Designing a minibinder against a Streptomyces M1 aminopeptidase

The target is an M1 family aminopeptidase from an unclassified Streptomyces, possibly just one domain of the enzyme.

Target sequence: GTKEEGGATVHEIAHQWWYGVVGNDEYNSPWLDESFAQYANARYYRWDGFECSPDDSWPSATAALTNSMAYWSTHRSEYFQVVYGIGPCVLADLEHVLGAGTMARLIKKYAHDHWYGVSTTADFKKAAQSMTHRDLAPFWRKHRIR

The starting binder has 71 residues and meets the target with two helices.

Starting sequence: SKKEKEERKLEFYEREIKRRLKESEERLEIAQAQPNKSGDIKKAIKILKNHIKGYKLALEIAEEELEKVRQ

Predicted structure:
């Protein structure tokens, strides 16, 4: 933050000319935008009805957090459960693994590194791995982040 | 009730998707109206088009799921 990030108005004006702070392909990787939005809602606002279970409750063997809208358009009953339900909880679990301070730095670094660009799941994984000595590969596999 | 909770959750998602769709459409209009399009503006147009496509599908899904819950 900022003090450090400048005023919200400057940020909003940039959005009118460019894709937002972190460019995400909403069709190919909707989880990168939607799961973050819901995680932020839960983290910083009391949002009625938001609950995380200790285990991911995958609706099928083929559901993955990183599936595209092509998949979700043919598996419509799974979309909100996975992208809006499981995804924010995976990000909360990542915060637990990294610690709140490190997670905040990750989010800021990820946004800064991909300002006005298209970001991918691989970009996010690389940024997250740069913040910790832990090997996050088991984390990504556990949460079906491919 | 569980049904009512699910309905409210889906209504919230639908509202947020609609808002983001509208924002993306407005930004796309602004970007497309630029007389001299830099490489960055061209990238933004491509990203915004994908956002709109994704949000339109997400909205269709939200409306379908709401119909089921309300039945």
């Amino acid at each position: 933050g900022t003090k450090e990030e400048g005023g919200a108005t400057v940020h909003e004006i940039a959005h009118q000319w460019w894709y937002g702070v972190v460019g995400n392909d909403e069709y190919n990787s909707p989880w990168l935008d939607e799961s973050f939005a819901q995680y932020a809602n839960a983290r910083y606002y009391r949002w009625d009805g938001f609950e995380c279970s200790p285990d991911d409750s995958w609706p099928s063997a083929t559901a993955a957090l990183t599936n595209s809208m092509a998949y979700w358009s043919t598996h419509r009953s799974e979309y909100f459960q996975v992208v809006y339900g499981i995804g924010p909880c995976v990000l909360a679990d990542l915060e637990h693994v990294l610690g709140a301070g490190t997670m905040a730095r990750l989010i800021k670094k990820y946004a800064h590194d991909h300002w006005y660009g298209v970001s991918t799941t691989a970009d996010f994984k690389k940024a997250a791995q740069s913040m910790t000595h832990r090997d996050l590969a088991p984390f990504w596999r556990k949460h079906r982040i491919r | 009730s569980k049904k009512e909770k699910e309905e409210r959750k889906l209504e919230f998602y639908e509202r947020e998707i609609k808002r983001r769709l509208k924002e993306s459409e407005e930004r796309l209009e602004i970007a497309q109206a630029q007389p001299n399009k830099s490489g960055d503006i061209k990238k933004a147009i491509k990203i915004l088009k994908n956002h709109i496509k994704g949000y339109k599908l997400a909205l269709e899904i939200a409306e379908e799921e709401l119909e089921k819950v309300r039945q």

The site on the target includes a loop carrying Asp25, Glu26 and Tyr27, an acidic helical pair, Asp33 and Glu34, and an aromatic patch of Tyr79, Phe80 and Tyr84 beside Arg76. All structures and binding effects here are computed estimates, untested by experiment.

Each variant is built on, and compared with, the working design, meaning the best so far. Swaps are always in the binder, and target residues are identified as such.

What does Arg27→Lys + Lys53→Arg + Ala58→Ile do? Arg27, in the first helix, grazes target Trp18. In the second, Lys53 rests on target Tyr27 and Ala58 on target Tyr79.

Prediction: This variant is expected to be a weaker binder and is dropped. It has no reliable modeled pose. Isoleucine may crowd a spot that fits alanine, but no contacts are available to test that idea.

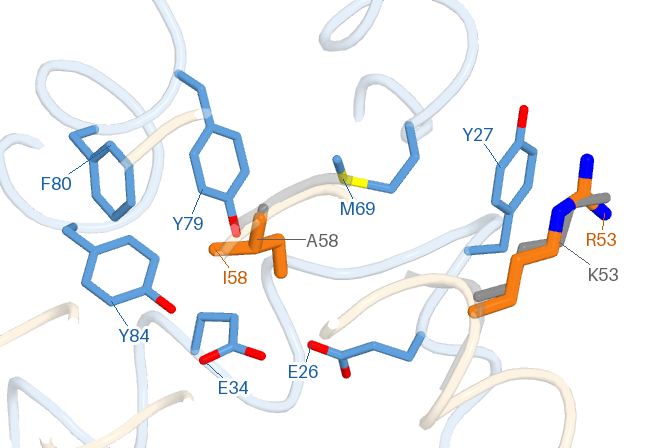
Ala58→Ile and Lys53→Arg near target Tyr27 and Tyr79, with old side chains gray, new ones orange and target residues blue. Only one of the repeated predictions is pictured each time, with dashes for its possible hydrogen bonds; only those that persist from model to model count as bonds in the text.

What about Gly54→Ala alone? This second-helix glycine only brushes target Glu26, Tyr27 and Met69.

Prediction: The swap is expected to enhance affinity and enters the working design. Ala54 packs against target Glu26 and Tyr27, while neighboring contacts rearrange and binder Tyr55 loses its hydrogen bond to target Asp33. The added methyl probably fills a small gap, and alanine also favors a helix more than glycine does.

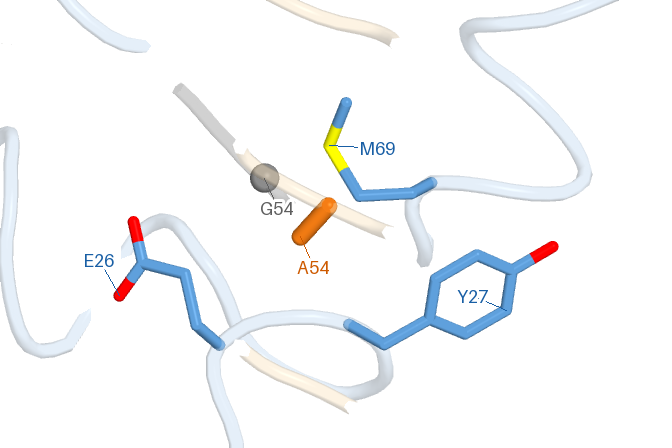
Gly54→Ala with target Glu26, Tyr27 and Met69.

How does Asn50→His + Tyr55→Phe fare? Asn50 hydrogen-bonds to target Asp25 and lies against it and target Tyr27. Tyr55 leans on target Glu26.

Prediction: A stronger binder is expected, and both swaps are kept. The new residues make the same contacts as the old, which leaves the gain unexplained. Tyr55 had already lost its hydrogen bond, so its hydroxyl may have been dispensable.

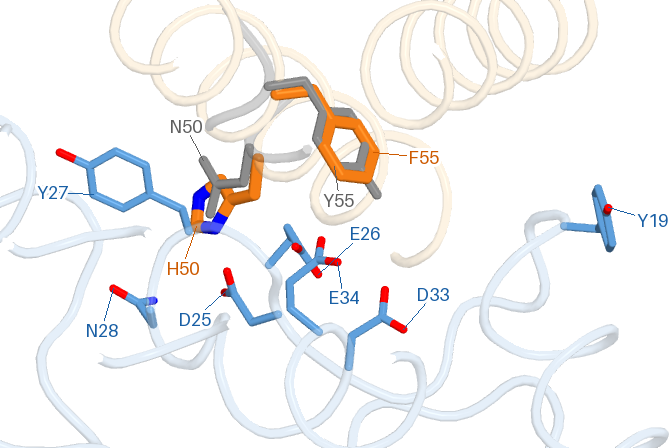
Asn50→His and Tyr55→Phe beside target Asp25, Glu26 and Tyr27.

What follows from Phe12→Ser + His51→Met + Ala54→Asn? Phe12 sits against target Trp47. His51 hydrogen-bonds to the backbone of target Asn24 and packs on target Glu26, while Ala54 meets target Glu26 and Tyr27.

Prediction: The combination is expected to reduce affinity sharply and is discarded. No dependable pose emerges. Methionine cannot replace histidine's hydrogen bond, and asparagine may be too large for position 54, though neither can be singled out.

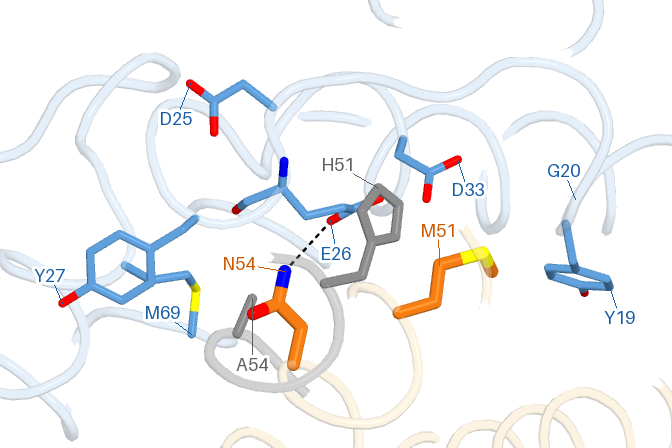
His51→Met and Ala54→Asn near target Asp25, Glu26 and Tyr27.

What happens with Arg20→Lys + His50→Asn + His51→Asn? Arg20 forms salt bridges with target Asp33 and Glu34. The histidines hydrogen-bond to the target loop, His50 at Asp25 and His51 at the Asn24 backbone.

Prediction: These swaps are expected to enhance affinity, and all carry forward. Lys20 keeps both salt bridges and adds contact with target Tyr19. The restored Asn50 still bonds to target Asp25, and Asn51 reaches the backbone of both target Asn24 and Glu26. Its compact amide may suit the loop, although the credit is shared.

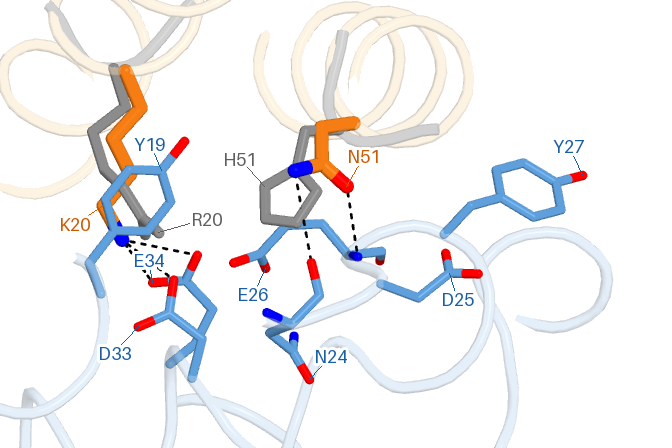
Arg20→Lys and His51→Asn with target Tyr19, Asn24, Glu26, Asp33 and Glu34.

Does Glu16→Gln matter? Glu16, in the first helix, has no lasting contact with the target.

Prediction: Affinity is expected to stay about the same, so the working design stands. Gln16 gains a hydrogen bond to target Gln38, while binder Lys20 loses contact with target Tyr19. A new hydrogen bond may bring little when it merely replaces one to water.

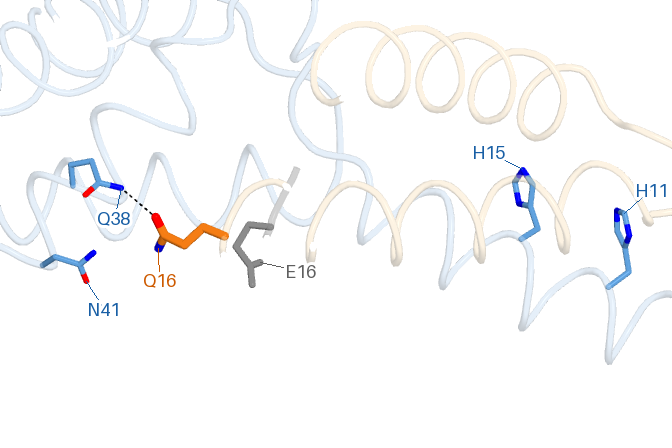
Glu16→Gln near target Gln38.

What is the effect of Tyr13→Thr + Glu16→Thr + Glu64→Asp? Tyr13 spans target Gln38, Trp47, Phe80 and Tyr84. Glu16 has no steady partner, and Glu64 pairs with target Arg76.

Prediction: The variant is expected to bind more weakly and is set aside. Thr13 reaches only target Phe80 and Tyr84, Thr16 finds no partner, and Asp64 preserves the salt bridge. Losing the broad ring at position 13 is a plausible cause.

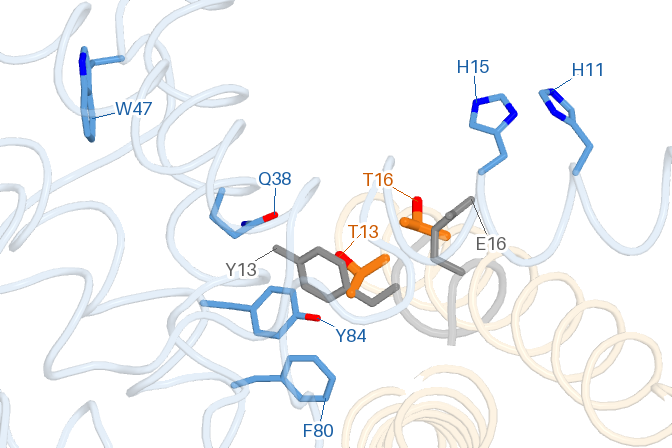
Tyr13→Thr and Glu16→Thr with target Gln38, Trp47, Phe80 and Tyr84.

How about Leu10→Tyr + Phe12→His + Glu16→Pro, all in the first helix? Leu10 touches target Phe80, Phe12 touches target Trp47, and Glu16 makes no steady contact.

Prediction: Enhanced affinity is expected, and this becomes the working design. Tyr10 packs on target Phe80, while His12 and Pro16 have no steady partners. Binder Tyr13 loses target Gln38, and binder Asn51 its bond to target Asn24. Ring-to-ring packing may help, and proline could reshape the helix, but the contacts do not clearly explain the gain.

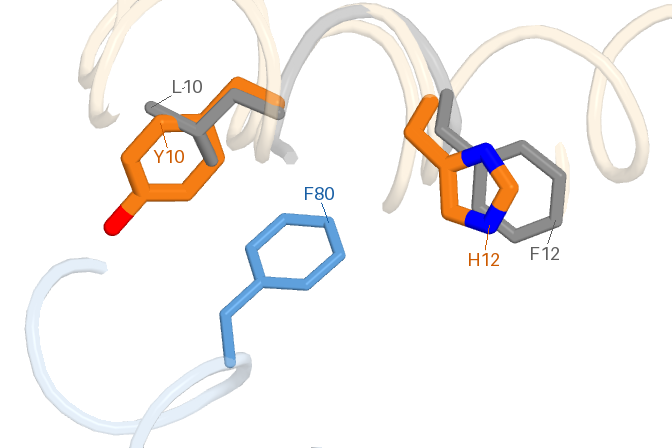
Phe12→His and Leu10→Tyr with target Phe80, the old binder overlaid on the new pose.

What comes of Tyr13→Asp + Asn51→Thr + Ile61→Phe? Tyr13 now lies on target Phe80 and Tyr84, Asn51 bonds to the backbone of target Glu26, and Ile61 nestles among target Arg76, Tyr79 and Phe80.

Prediction: Together they are expected to reduce affinity, and none is retained. The pose shifts. Asp13 touches only target Tyr84, Thr51 keeps the backbone bond, and Phe61 extends to target Met69, Trp72 and Ser73. A charge beside the aromatic patch, or excess bulk at 61, could outweigh that wider contact.

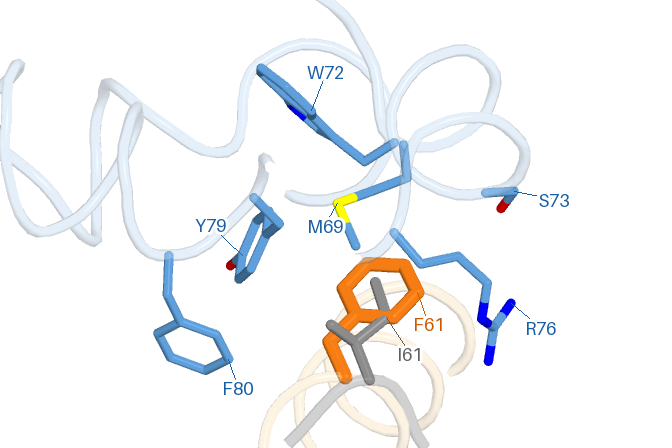
Ile61→Phe among target Met69, Trp72, Ser73, Arg76, Tyr79 and Phe80.

Where does Glu23→Thr + Arg27→Lys + Ala62→Ile lead? Glu23 has no steady partner, Arg27 skims target Gln16, and Ala62 sits against target Phe80.

Prediction: A weaker binder is expected, so the working design is unchanged. Thr23 grazes target Tyr19 and Lys27 has no lasting contact. Ile62 still meets target Phe80, but binder Ile17 loses that residue and binder Ala58 loses target Tyr79. Despite gains elsewhere, the larger side chain may wedge its neighbors off the patch.

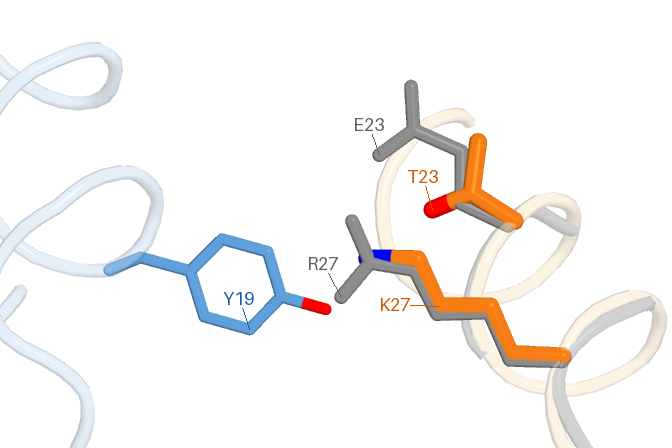
Arg27→Lys and Glu23→Thr near target Tyr19, with the old binder superimposed on the new pose.

What does Phe55→Leu + Leu57→Met + Glu64→Ile do along the second helix? Phe55 contacts target Glu26, Leu57 contacts target Met69 and Ser73, and Glu64 forms a salt bridge with target Arg76.

Prediction: This set is expected to reduce affinity and is left behind. Leu55 stays on target Glu26, and Met57 trades target Ser73 for Tyr27. Ile64 touches target Arg76 but cannot pair with its charge. That lost salt bridge may contribute, as may looser packing of binder Ile47 and Asn50 on the loop.

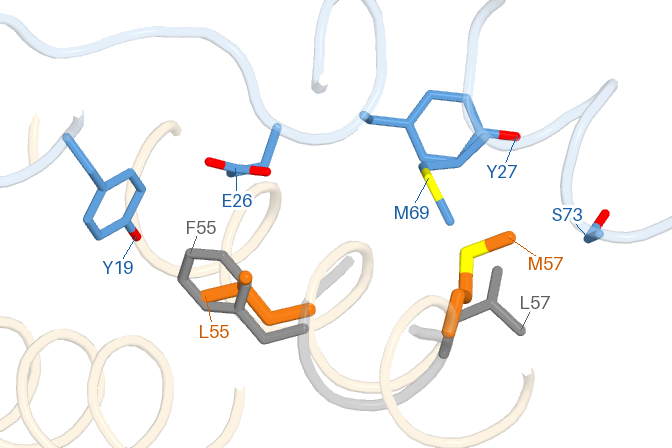
Leu57→Met and Phe55→Leu with target Glu26, Tyr27, Met69 and Ser73, the old binder laid over the new pose.

And Ile30→Phe + Phe55→Arg + Ile61→Tyr? Ile30 rests on target Ile13, Phe55 on target Glu26, and Ile61 on target Arg76, Tyr79 and Phe80.

Prediction: The result is expected to be a weaker binder and is not kept. Phe30 moves to target Trp18, Arg55 forms salt bridges with target Glu26, Asp33 and Glu34, and Tyr61 spreads out and bonds to the backbone of target Ser73. As with Phe61, binder Leu57 and Glu64 lose packing, suggesting that a ring here displaces its neighbors. Partly burying arginine may also be costly.

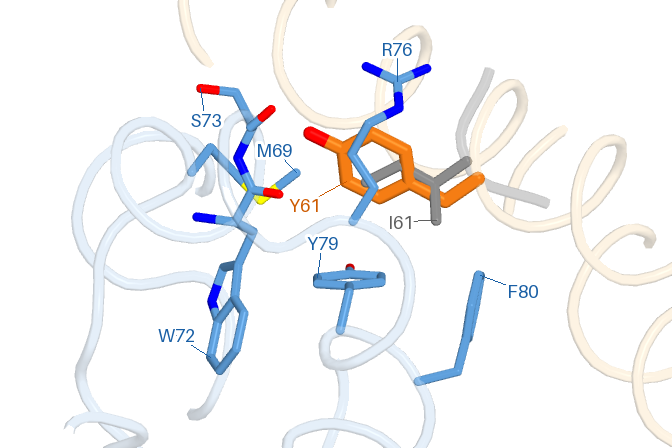
Ile61→Tyr with target Met69, Trp72, Ser73, Arg76, Tyr79 and Phe80.

How does the binder respond to Lys20→Ile + Ala31→Gly? Lys20 bridges target Asp33 and Glu34, while Ala31, further along the first helix, has no steady contact.

Prediction: Affinity is expected to fall steeply, and the variant is dropped. Ile20 packs on target His15 and Tyr19 instead, and Gly31 has no partner. Binder Ile47 and Asn50 also lose contacts. Leaving the acidic pair without this polar partner probably hurts, and glycine may loosen the helix.

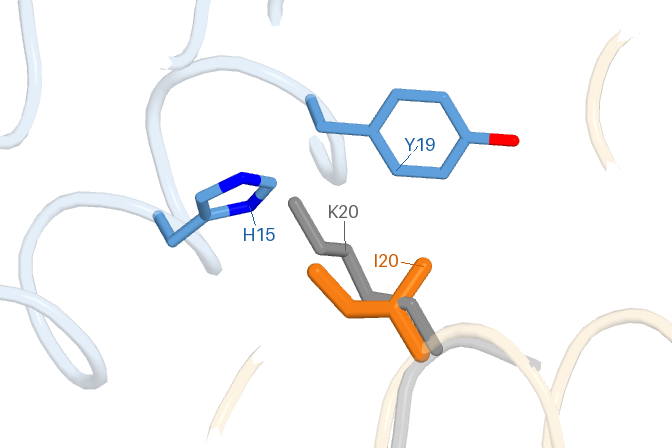
Lys20→Ile beside target His15 and Tyr19, with the old binder overlaid on the new pose.

What about Glu23→Tyr + Arg27→Val + Lys53→Met? Glu23 makes no steady contact, Arg27 brushes target Gln16, and Lys53 lies along target Tyr27.

Prediction: These swaps are expected to reduce affinity and are not adopted. Tyr23 only skims target Gln16, Val27 has no steady partner, and Met53 stays on target Tyr27. The contacts say little about why, though three charged, helix-friendly residues are lost for almost no new packing.

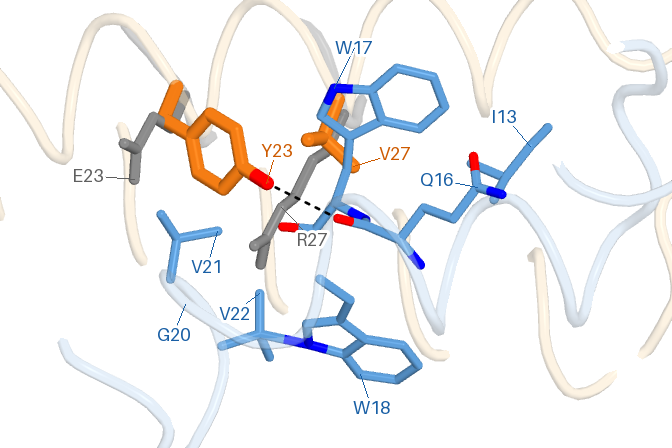
Glu23→Tyr and Arg27→Val near target Gln16, Trp17 and Trp18.

What changes with Ala44→Ile + Phe55→Leu + Glu65→Asp? Ala44 grazes target Trp17, Phe55 packs on target Glu26, and Glu65 lightly touches target Arg76 and Ser77.

Prediction: Essentially unchanged affinity is expected, and the working design stays. Ile44 has no steady partner, Asp65 brushes target Phe80, and Leu55 holds target Glu26. Binder Asn51 gains hydrogen bonds to target Tyr19 and Asn24. Leucine seems tolerable at 55, hinting that the earlier loss with it came from position 57 or 64.

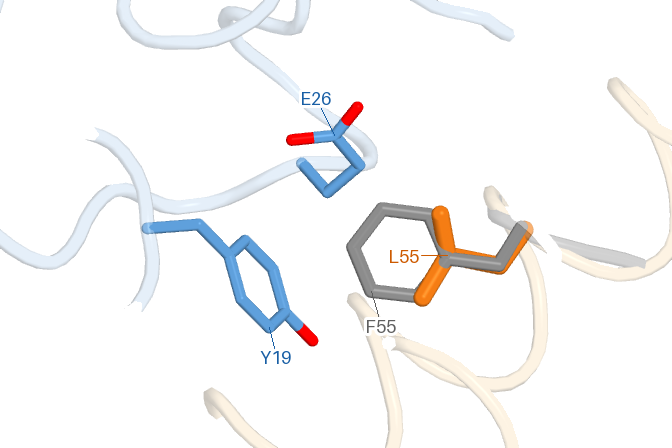
Phe55→Leu with target Tyr19 and Glu26, the old binder superimposed on the new pose.

What does Lys20→Gln + Ile30→Glu do? Lys20 pairs with target Asp33 and Glu34, and Ile30 sits on target Ile13.

Prediction: The variant is expected to bind about equally well and is not carried forward. Gln20 hydrogen-bonds to target Asp33, Glu30 grazes target Trp17, and new packing appears on target Trp17, Trp18 and Val22. A neutral hydrogen-bond donor may suffice at 20, although that extra packing could mask a loss.

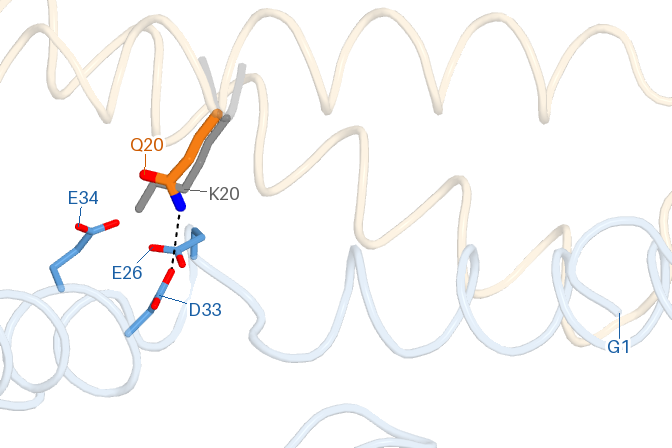
Lys20→Gln near target Asp33 and Glu34.

The best design overall carries Leu10→Tyr + Phe12→His + Glu16→Pro + Arg20→Lys + His51→Asn + Gly54→Ala + Tyr55→Phe. It is expected to be a much stronger binder than the start, and its interface is modeled with confidence.

Final sequence: SKKEKEERKYEHYERPIKRKLKESEERLEIAQAQPNKSGDIKKAIKILKNNIKAFKLALEIAEEELEKVRQ

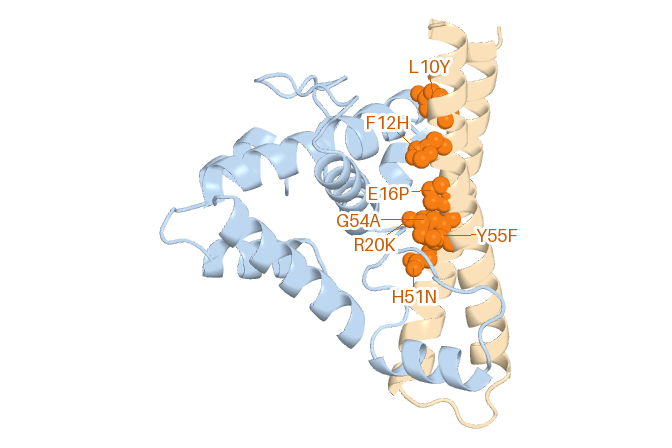
The final complex, with the target pale blue, the binder pale orange and side chains that differ from the start as orange spheres.

On the target's aromatic patch, the predictions favor rings at binder positions 10 and 13, isoleucine at 17 and 61, and small alanines at 58 and 62. Along the target loop, they favor Ile47, hydrogen-bonding side chains at 50 and 51, Lys53 against target Tyr27, and a hydrophobic residue at 55. Alanine at 54 is the one gain isolated by a single swap.

The favored design also gives target Asp33 and Glu34 a polar donor at binder position 20, rests Leu57 on target Met69, and flanks target Arg76 with acids at 60 and 64. Because most swaps come in groups, the cautions are tentative: avoid shrinking Tyr13, putting a ring at 61, enlarging the alanines at 54, 58 and 62, or making 20 or 64 hydrophobic. Extra contacts alone do not ensure higher predicted affinity.